The target was a DUF1918 domain-containing protein from Nocardioidaceae.

Target sequence: MDNEPNVILRGGPADGEVRRLPELGEPMPYEDEGGGSITYFDTGETAEQAGVALRVYEPHRRPG

Starting antibody Fv, with each chain numbered sequentially: VH: QVQLLQSGAELVRPGSSVKISCKASGYTFTNDEMHWVKQRPGQGLEWIGQINPDDGTTHYNGNFRDKATLTADKSSSTAYMHLSSLTSEDSAVYFCAREDPRTLSMAYWGQGTLVTVSA VL: DIQMTQSPASLSVSVGETVTITCRASENIRLLLIWYQQKQGKSPQLLVYAASKLADGVPSRFSGSGSGTQYSLKINSLQSEDFGSYYCQHFYDDPLTFGAGTKLEIK

Predicted complex (target, then binder):
């Protein structure tokens, strides 16, 4: 339970990755392999994967 | 401590221009977007635009595209906003504000620069 | 453009009261809702980000809530230092827009 993922990343360089974040709701900065950085944000949506509820995070599409 | 220190108040005539500075300290200037916001006396807040200080890329509110020009000087860690063709509608306090990717917000604000356009 | 409709425009209240300020977005902004506090003659200060997360140093009597298009800021047991103006802002898409503000005045 404590080791289960609680977030799925949808879109961007980390599309399809799952995470376990200590606190849902906080924006999640992400650095890609090319050295660029983007921030994933909590959309408020929930998806189910293999019986596990995952909060959907998406890349912030604004410039910067 | 993150600090944004803006240039002083301006009293200018209609039809002129003004350039406001915003000097950053306490963080790496090129890491985060700098925003500019207008507030007319007794009024709310209006987003003018933003600049990426690393590569100079800008995005503007359409209402300000022909009014404001944003630039940044990496060597002095200073952002600038140039306002052209000033009218009484441009009389306001102007703020610079640093975006923080950890909060996705304008987390740190300058003290504001009063611009008064007077005939 | 996303319009932010903030209400009420002003409140006259006493210390110790509980107040709620609301903000409606014209489209789904997916929790990218920010609250700022601006005291008279000062710069705005970050109060709440991501709809419900308190900025560092903000007292726990403040709370943000909401989702989709409807958001609220609640101030429990209002203190004298809480008077001023409050603005919501979305951080979802260009252009960034603010609510018109709520002026919180001492009764």
């Amino acid at each position: 339970m404590d080791n289960e993922p609680n977030v799925i990343l949808r879109g961007g360089p980390a599309d399809g990755e799952v995470r376990r974040l200590p606190e849902l709701g906080e924006p999640m900065p992400y650095e890609d392999e090319g050295g660029g950085s983007i921030t994933y944000f909590d959309t408020g949506e929930t998806a189910e994967q293999a019986g596990v509820a995952l909060r959907v995070y998406e890349p912030h599409r604004r410039p910067g | 401590q993150v600090q944004l220190l803006q240039s002083g108040a301006e009293l200018v005539r209609p039809g002129s221009s003004v350039k406001i500075s915003c000097k950053a300290s306490g963080y790496t200037f090129t890491n985060d977007e700098m925003h500019w916001v207008k507030q007319r006396p007794g009024q709310g807040l209006e987003w003018i635009g933003q600049i990426n200080p690393d590569d100079g890329t800008t995005h503007y509110n359409g209402n300000f595209r022909d009014k404001a020009t944003l630039t940044a000087d990496k060597s002095s860690s200073t952002a600038y906003m140039h306002l052209s063709s000033l009218t009484s509608e441009d009389s306001a306090v102007y703020f610079c504000a640093r975006e923080d990717p950890r909060t996705l917000s304008m987390a740190y604000w300058g003290q504001g620069t009063l611009v008064t356009v007077s005939a | 453009d996303i319009q932010m409709t903030q209400s009420p425009a002003s409140l006259s209240v006493s210390v110790g009261e509980t107040v709620t300020i609301t903000c409606r977005a014209s489209e789904n902004i997916r929790l990218l809702l920010i609250w700022y506090q601006q005291k008279q003659g000062k710069s705005p200060q970050l109060l709440v980000y991501a709809a419900s997360k308190l900025a560092d140093g903000v007292p726990s009597r403040f709370s943000g809530s909401g989702s989709g298009t409807q958001y609220s800021l609640k101030i429990n047991s209002l203190q004298s230092e809480d008077f001023g103006s409050y603005y919501c802002q979305h951080f979802y898409d260009d252009p960034l827009t603010f609510g018109a503000g709520t002026k919180l005045e001492i009764k």

All structures and binding outcomes described here were computed predictions, not measurements.

## Mutant 1

Heavy Pro101→Tyr in CDR-H3 was combined with light Tyr92→Ser in CDR-L3. The proline had grazed target Pro27 and Thr39, and the tyrosine had made faint contact with target His60 and Arg62. The mutant scored far below the starting design, which remained the current lead. No reliable complex emerged. Such marginal contacts did not explain the loss, although either change could have altered the shape of its loop.

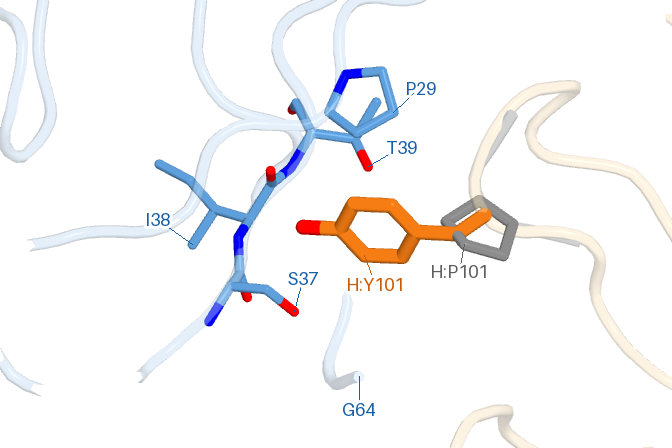
Heavy Pro101→Tyr is overlaid on the earlier pose near target Pro29, Ser37 and Thr39, with the old side chain gray, the new one orange and target residues blue. Each close-up shows one of several predicted models, with close polar atoms joined by dashes; the discussion ignores those that don't recur across predictions.

## Mutant 2

The changes were heavy Gln50→Arg in CDR-H2 and light Leu96→Asp in CDR-L3. The glutamine had hydrogen-bonded to target Arg62 and the backbone of target Pro63, while the leucine had rested against target Arg62. Computed binding went up, and this mutant became the current lead.

Light Asp96 formed a salt bridge with target Arg61, and light Asp94 switched its salt bridge from target Arg62 to Arg61. Heavy Arg50 also lay against target Arg61, despite their like charges. The acidic pairing may have outweighed that repulsion, but neither change was tested alone.

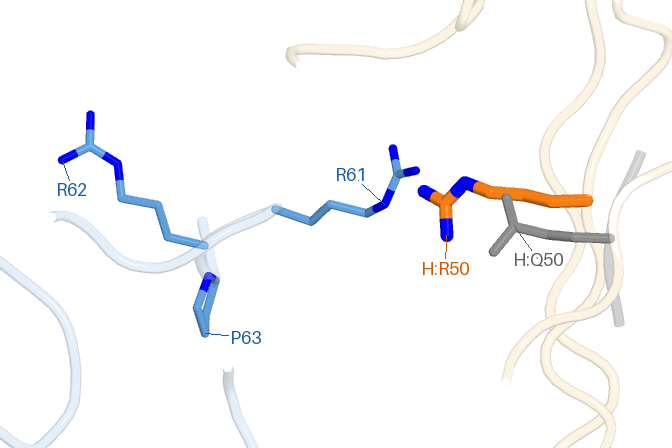
Heavy Gln50→Arg is shown with target Arg61, Arg62 and Pro63.

## Mutant 3

Heavy Arg50→Glu was made together with light Arg30→Gly, Tyr49→Gly and Asp96→Asn. Heavy Arg50 and light Asp96 had both contacted target Arg61. Light Arg30, in CDR-L1, had touched target Thr43 and paired with Glu58. Light Tyr49, a framework residue, had hydrogen-bonded to target Glu26 and lain against Glu26 and Pro27.

The result was a large predicted loss, and the current lead was kept. The binder could not be placed with confidence. The glycines removed contacting side chains and the asparagine removed a paired charge, so several causes were plausible.

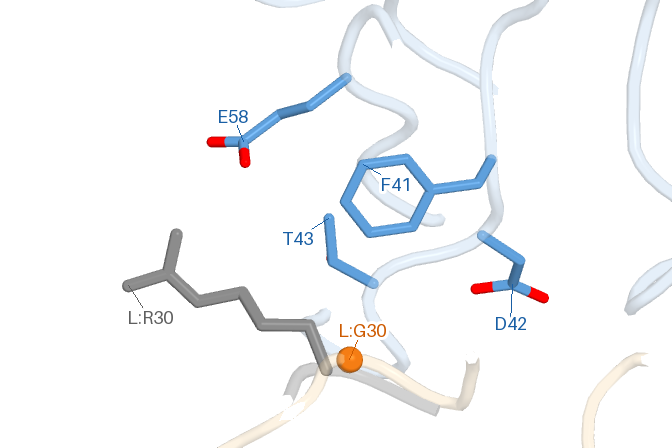
Light Arg30→Gly is shown with target Phe41, Asp42, Thr43 and Glu58.

## Mutant 4

Light Phe91→Arg and Asp96→Leu both fell in CDR-L3. The phenylalanine had leaned on target His60 and hydrogen-bonded to it through its own backbone, and the aspartate had paired with target Arg61. This mutant was predicted to bind much worse than the current lead and was dropped.

Its position on the target was uncertain. Leucine had served at light 96 in the starting design, but heavy Arg50 was now present. Adding another arginine while removing an acid may have left too much positive charge facing target Arg61.

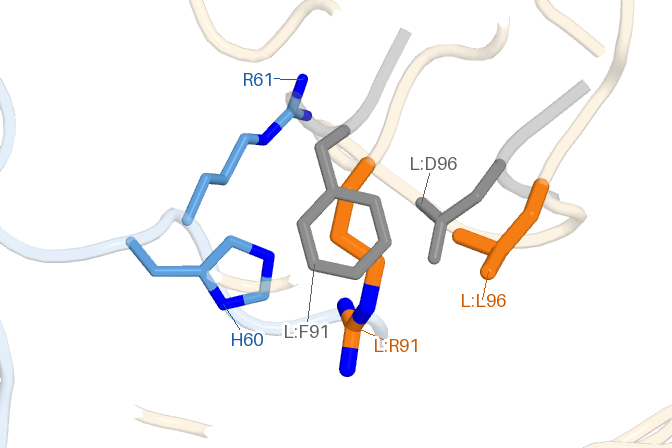
Light Phe91→Arg and Asp96→Leu are shown with target His60 and Arg61.

## Mutant 5

CDR-L1 received light Arg30→Leu and Leu32→Phe. The arginine had contacted target Thr43 and formed a salt bridge with Glu58, while the leucine had sat against target Phe41. Computed binding fell sharply, and neither change was retained. No dependable pose was obtained. Leucine could not replace the charge pair, and the larger ring at light 32 may have crowded target Phe41.

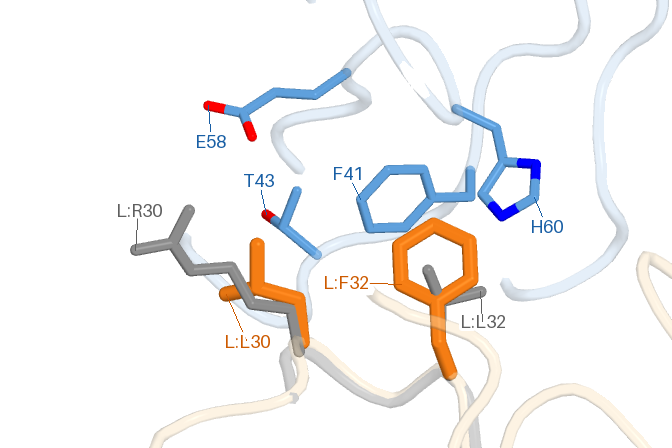
Light Arg30→Leu and Leu32→Phe are overlaid on the earlier pose near target Phe41, Thr43, Glu58 and His60.

## Mutant 6

Heavy Thr103→Ser in CDR-H3 accompanied light Tyr49→Lys, Lys53→Glu and Asp96→Glu. The threonine had brushed target Pro27, the tyrosine had engaged target Glu26 and Pro27, and the aspartate had paired with target Arg61. Light Lys53, in CDR-L2, had formed a salt bridge with target Glu23, hydrogen-bonded to the Leu24 backbone and lain along Gly25 and Glu26.

The mutant scored far below the current lead and was set aside. It docked differently, with no stable target contact for heavy Ser103 or light Lys49. Light Glu53 sat near the like-charged target Asp32, and light Glu96 paired with target Arg62. Reversing the charge at light 53 and losing the tyrosine ring probably disfavored the original placement on the acidic target loop.

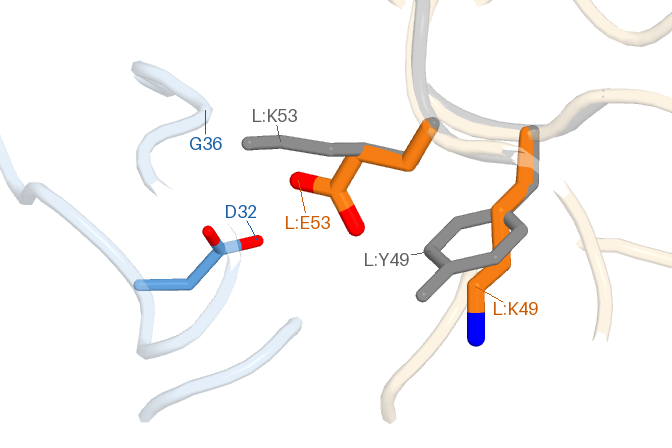
Light Lys53→Glu and Tyr49→Lys are shown, with the designs superimposed, near target Asp32 and Gly36.

## Mutant 7

Heavy Pro101→Leu, Thr103→Trp and Leu104→Ser were combined with light Asp94→Tyr. The proline and threonine had only skimmed the target around Pro27. Heavy Leu104 had nestled against target Pro27, Thr39, Phe41 and His60, and light Asp94 had paired with target Arg61.

A large predicted loss left the current lead in place, and the complex was poorly defined. A small polar serine was unlikely to fill the leucine's largely nonpolar site, although the lost salt bridge or the bulkier CDR-H3 residues could also have contributed.

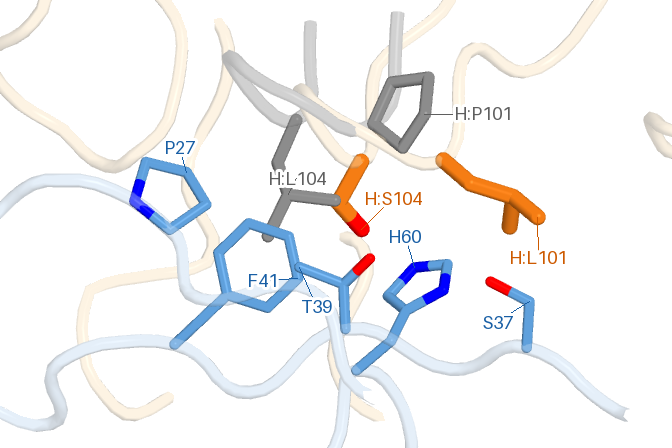
Heavy Leu104→Ser and Pro101→Leu are shown with target Pro27, Ser37, Thr39, Phe41 and His60.

## Mutant 8

The light chain carried Leu31→Ile, Leu32→Val, Tyr49→Ala and Phe91→Asp. Light Leu31 had covered target Asp42, Thr43 and Gly44, and light Leu32 had touched target Phe41. The tyrosine had met target Glu26 and Pro27, and the phenylalanine target His60.

Predicted binding was far weaker than for the current lead, so the changes were discarded. No trustworthy pose was found. Removing both aromatic rings and reshaping the CDR-L1 side chains probably loosened packing across the interface.

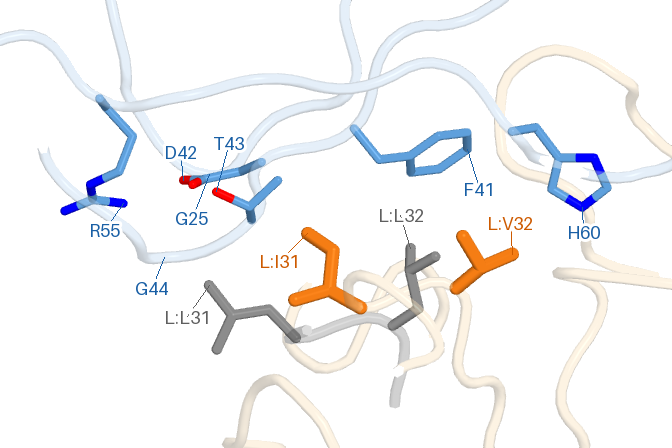
Light Leu31→Ile and Leu32→Val are shown with target Phe41, Asp42, Thr43 and Gly44.

## Mutant 9

Light Arg30→Lys was the only change. The arginine had rested on target Thr43 and paired with Glu58. The mutant was predicted to bind better and became the current lead.

The lysine kept those contacts, reached target Phe41 and added a salt bridge with Glu45, although it also lay near the positively charged target Arg10. Its slimmer side chain may have fitted this acidic patch better while preserving the charge that glycine and leucine had lacked.

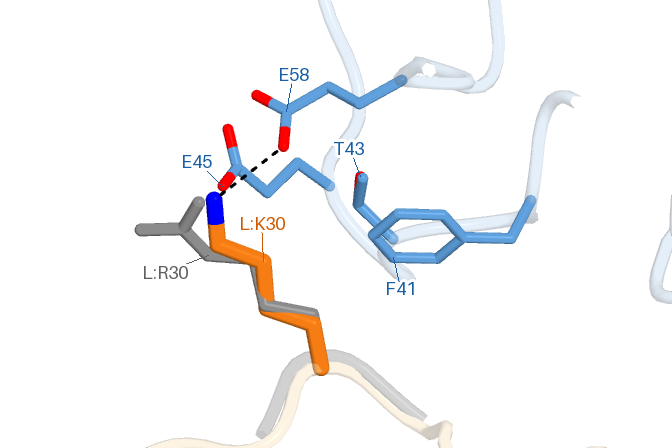
Light Arg30→Lys is shown with target Phe41, Thr43, Glu45 and Glu58.

## Mutant 10

Light Ala50→Asp altered a CDR-L2 residue that had made only glancing contact with target Gly25. Computed binding dropped steeply, and the alanine was kept. The mutant had no well-defined pose. Aspartate probably brought unwelcome bulk and negative charge close to the target loop bearing Glu26.

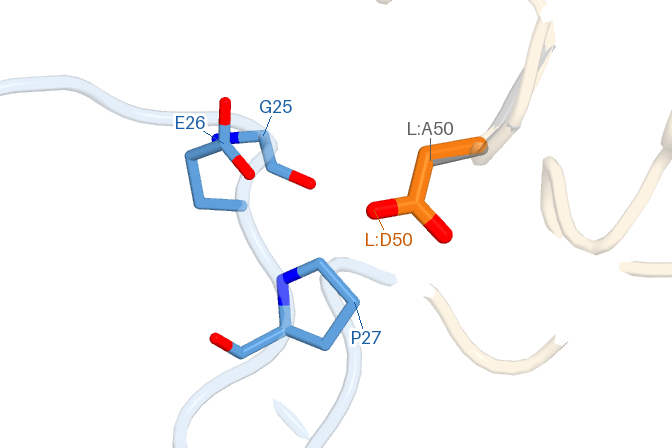
Light Ala50→Asp is overlaid on the earlier pose near target Gly25, Glu26 and Pro27.

## Mutant 11

Heavy Pro101→Glu replaced the proline that had grazed target Pro27 and Thr39. The mutant scored about level with the current lead and was not adopted. The glutamate hydrogen-bonded to target Thr39, while heavy Arg50 came near the like-charged target Arg62. That repulsion, or the cost of stripping water from the carboxylate, may have offset the new bond.

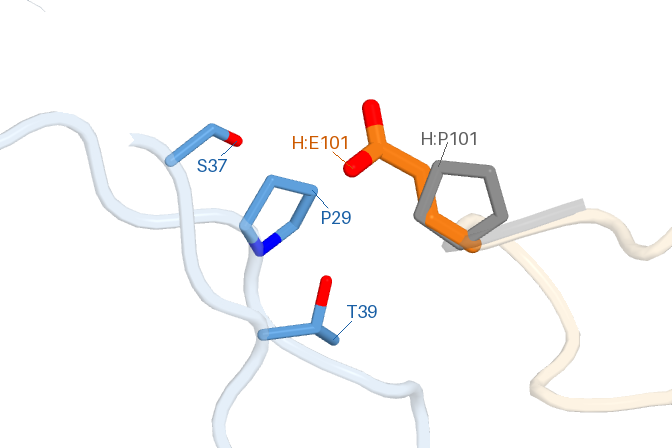
Heavy Pro101→Glu is shown with target Pro29, Ser37 and Thr39.

## Mutant 12

Heavy Pro101→Glu was paired with light Leu32→Gln. The proline had lightly touched target Pro27 and Thr39, and the leucine had lain against target Phe41. Computed binding was essentially unchanged, and the current lead stood. The glutamate again bonded to target Thr39, and the glutamine maintained contact with target Phe41. Its methylene groups apparently substituted adequately for leucine.

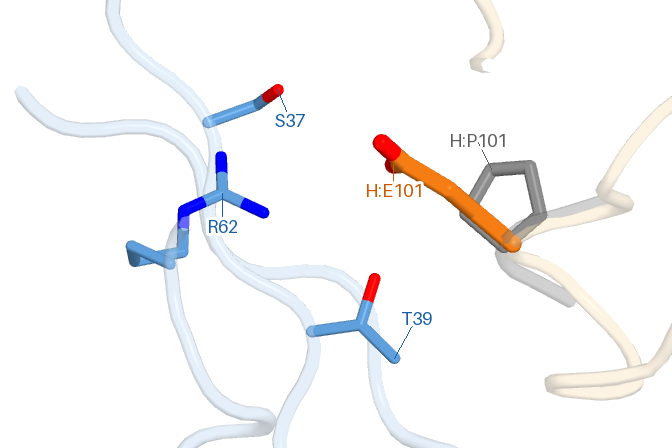
Heavy Pro101→Glu is shown with target Ser37, Thr39 and Arg62.

## Mutant 13

Heavy Glu99→Ile, Thr103→Ser and Leu104→Tyr, all in CDR-H3, were joined by light Tyr92→Leu. The glutamate had formed a salt bridge with target Arg61, and the leucine had contacted target Pro27, Thr39, Phe41 and His60. The threonine had brushed target Pro27, and the tyrosine target Phe41.

This combination was predicted to bind far worse than the current lead and was not pursued. Heavy Ile99 had no persistent target contact, and heavy Ser103 and light Leu92 made only faint ones. Heavy Tyr104 still touched target Phe41 and His60 and hydrogen-bonded to Arg62, but no longer packed against Pro27 or Thr39. The heavy Pro101 backbone gained a bond to target Thr39. The lost salt bridge and altered packing probably outweighed the new hydrogen bonds.

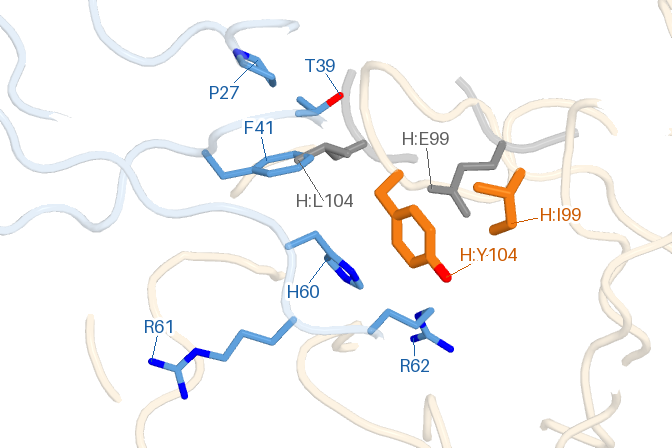
Heavy Leu104→Tyr and Glu99→Ile are shown with target Pro27, Thr39, Phe41, His60, Arg61 and Arg62.

## Mutant 14

Heavy Pro101→Glu was combined with light Leu32→Gln, Tyr92→Leu and Asp93→Glu. The proline had skimmed target Pro27 and Thr39. Light Leu32 had rested on target Phe41, which light Tyr92 had only grazed, and light Asp93 had no lasting target contact. The outcome was a predicted gain, making this mutant the current lead.

Heavy Glu101 bonded to target Thr39. Light Gln32 and Leu92 both packed against target Phe41, and the glutamine also hydrogen-bonded to the target Asp42 backbone. Light Glu93 made no stable contact, and light Lys30 no longer sat near target Arg10. Mutant 12 had lacked only the changes at light 92 and 93, so one or both evidently mattered in this setting. Closer packing around target Phe41 was a plausible reason.

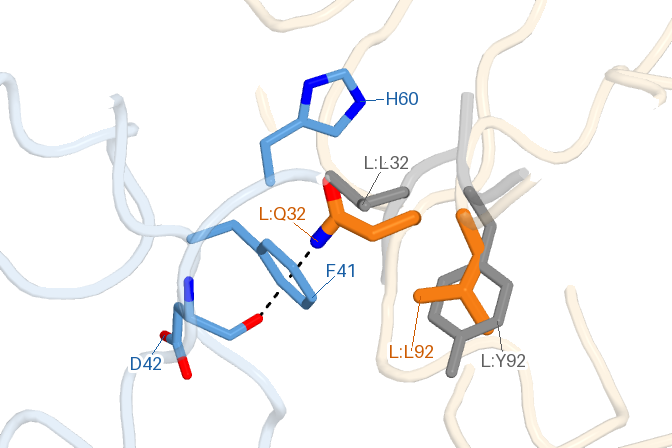
Light Leu32→Gln and Tyr92→Leu are shown with target Phe41, Asp42 and His60.

## Mutant 15

Heavy Arg102→Trp changed a CDR-H3 residue that had been in slight contact with target Glu26 and Pro27. The mutant scored about the same as the current lead, which was retained. The tryptophan and heavy Glu101 both settled against target Pro29, but the glutamate lost its bond to target Thr39. The added packing may have roughly balanced that loss.

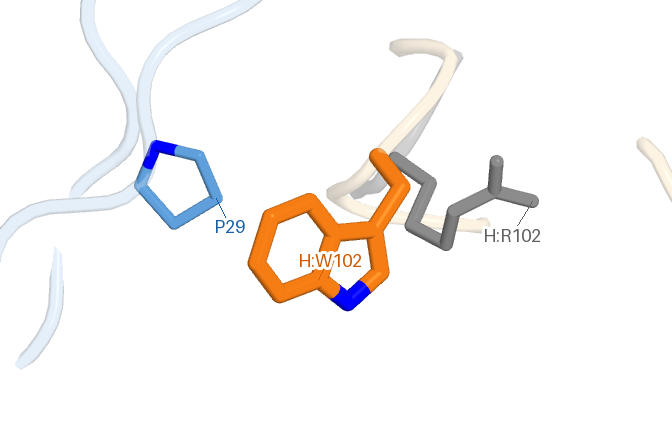
Heavy Arg102→Trp is shown with target Pro29.

## Overall result

Mutant 14 was the best design, with a confidently modelled interface and predicted binding far above that of the start. It carried heavy Gln50→Arg and Pro101→Glu, and light Arg30→Lys, Leu32→Gln, Tyr92→Leu, Asp93→Glu and Leu96→Asp.

Final sequence: VH: QVQLLQSGAELVRPGSSVKISCKASGYTFTNDEMHWVKQRPGQGLEWIGRINPDDGTTHYNGNFRDKATLTADKSSSTAYMHLSSLTSEDSAVYFCAREDERTLSMAYWGQGTLVTVSA VL: DIQMTQSPASLSVSVGETVTITCRASENIKLQLIWYQQKQGKSPQLLVYAASKLADGVPSRFSGSGSGTQYSLKINSLQSEDFGSYYCQHFLEDPDTFGAGTKLEIK

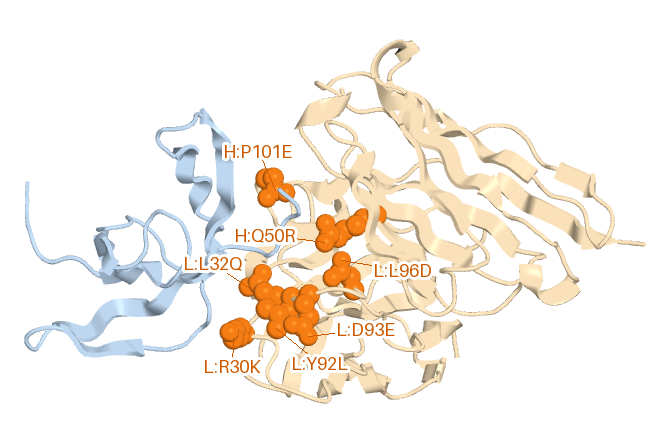
The whole final complex is shown with the target pale blue, the binder pale orange and side chains that differ from the start as orange spheres.

## What the predictions favored

The predictions favored close packing around target Phe41, supplied by leucines at heavy 104 and light 92, glutamine at light 32 and lysine at light 30. That lysine also paired with target Glu58 and improved on arginine in computed binding. Light Leu31 covered target Asp42 to Gly44, and aromatic light Phe91 met target His60. Heavy Glu101 bonded to target Thr39 but gave no predicted gain alone.

The acidic target loop from Glu23 to Pro27 appeared to suit an aromatic hydrogen-bonding residue at light 49, a small neutral one at light 50 and a positive one at light 53. Acids at heavy 99, light 94 and light 96 seemed to suit target Arg61, although those salt bridges were not among the final model's main contacts.

The clearest single change to avoid was aspartate at light 50. Large predicted losses also accompanied removing the rings at light 49 or 91, losing the positive charge at light 30 or 53, and replacing heavy Leu104 with serine or tyrosine. Those changes always came with others, so their individual costs remained uncertain.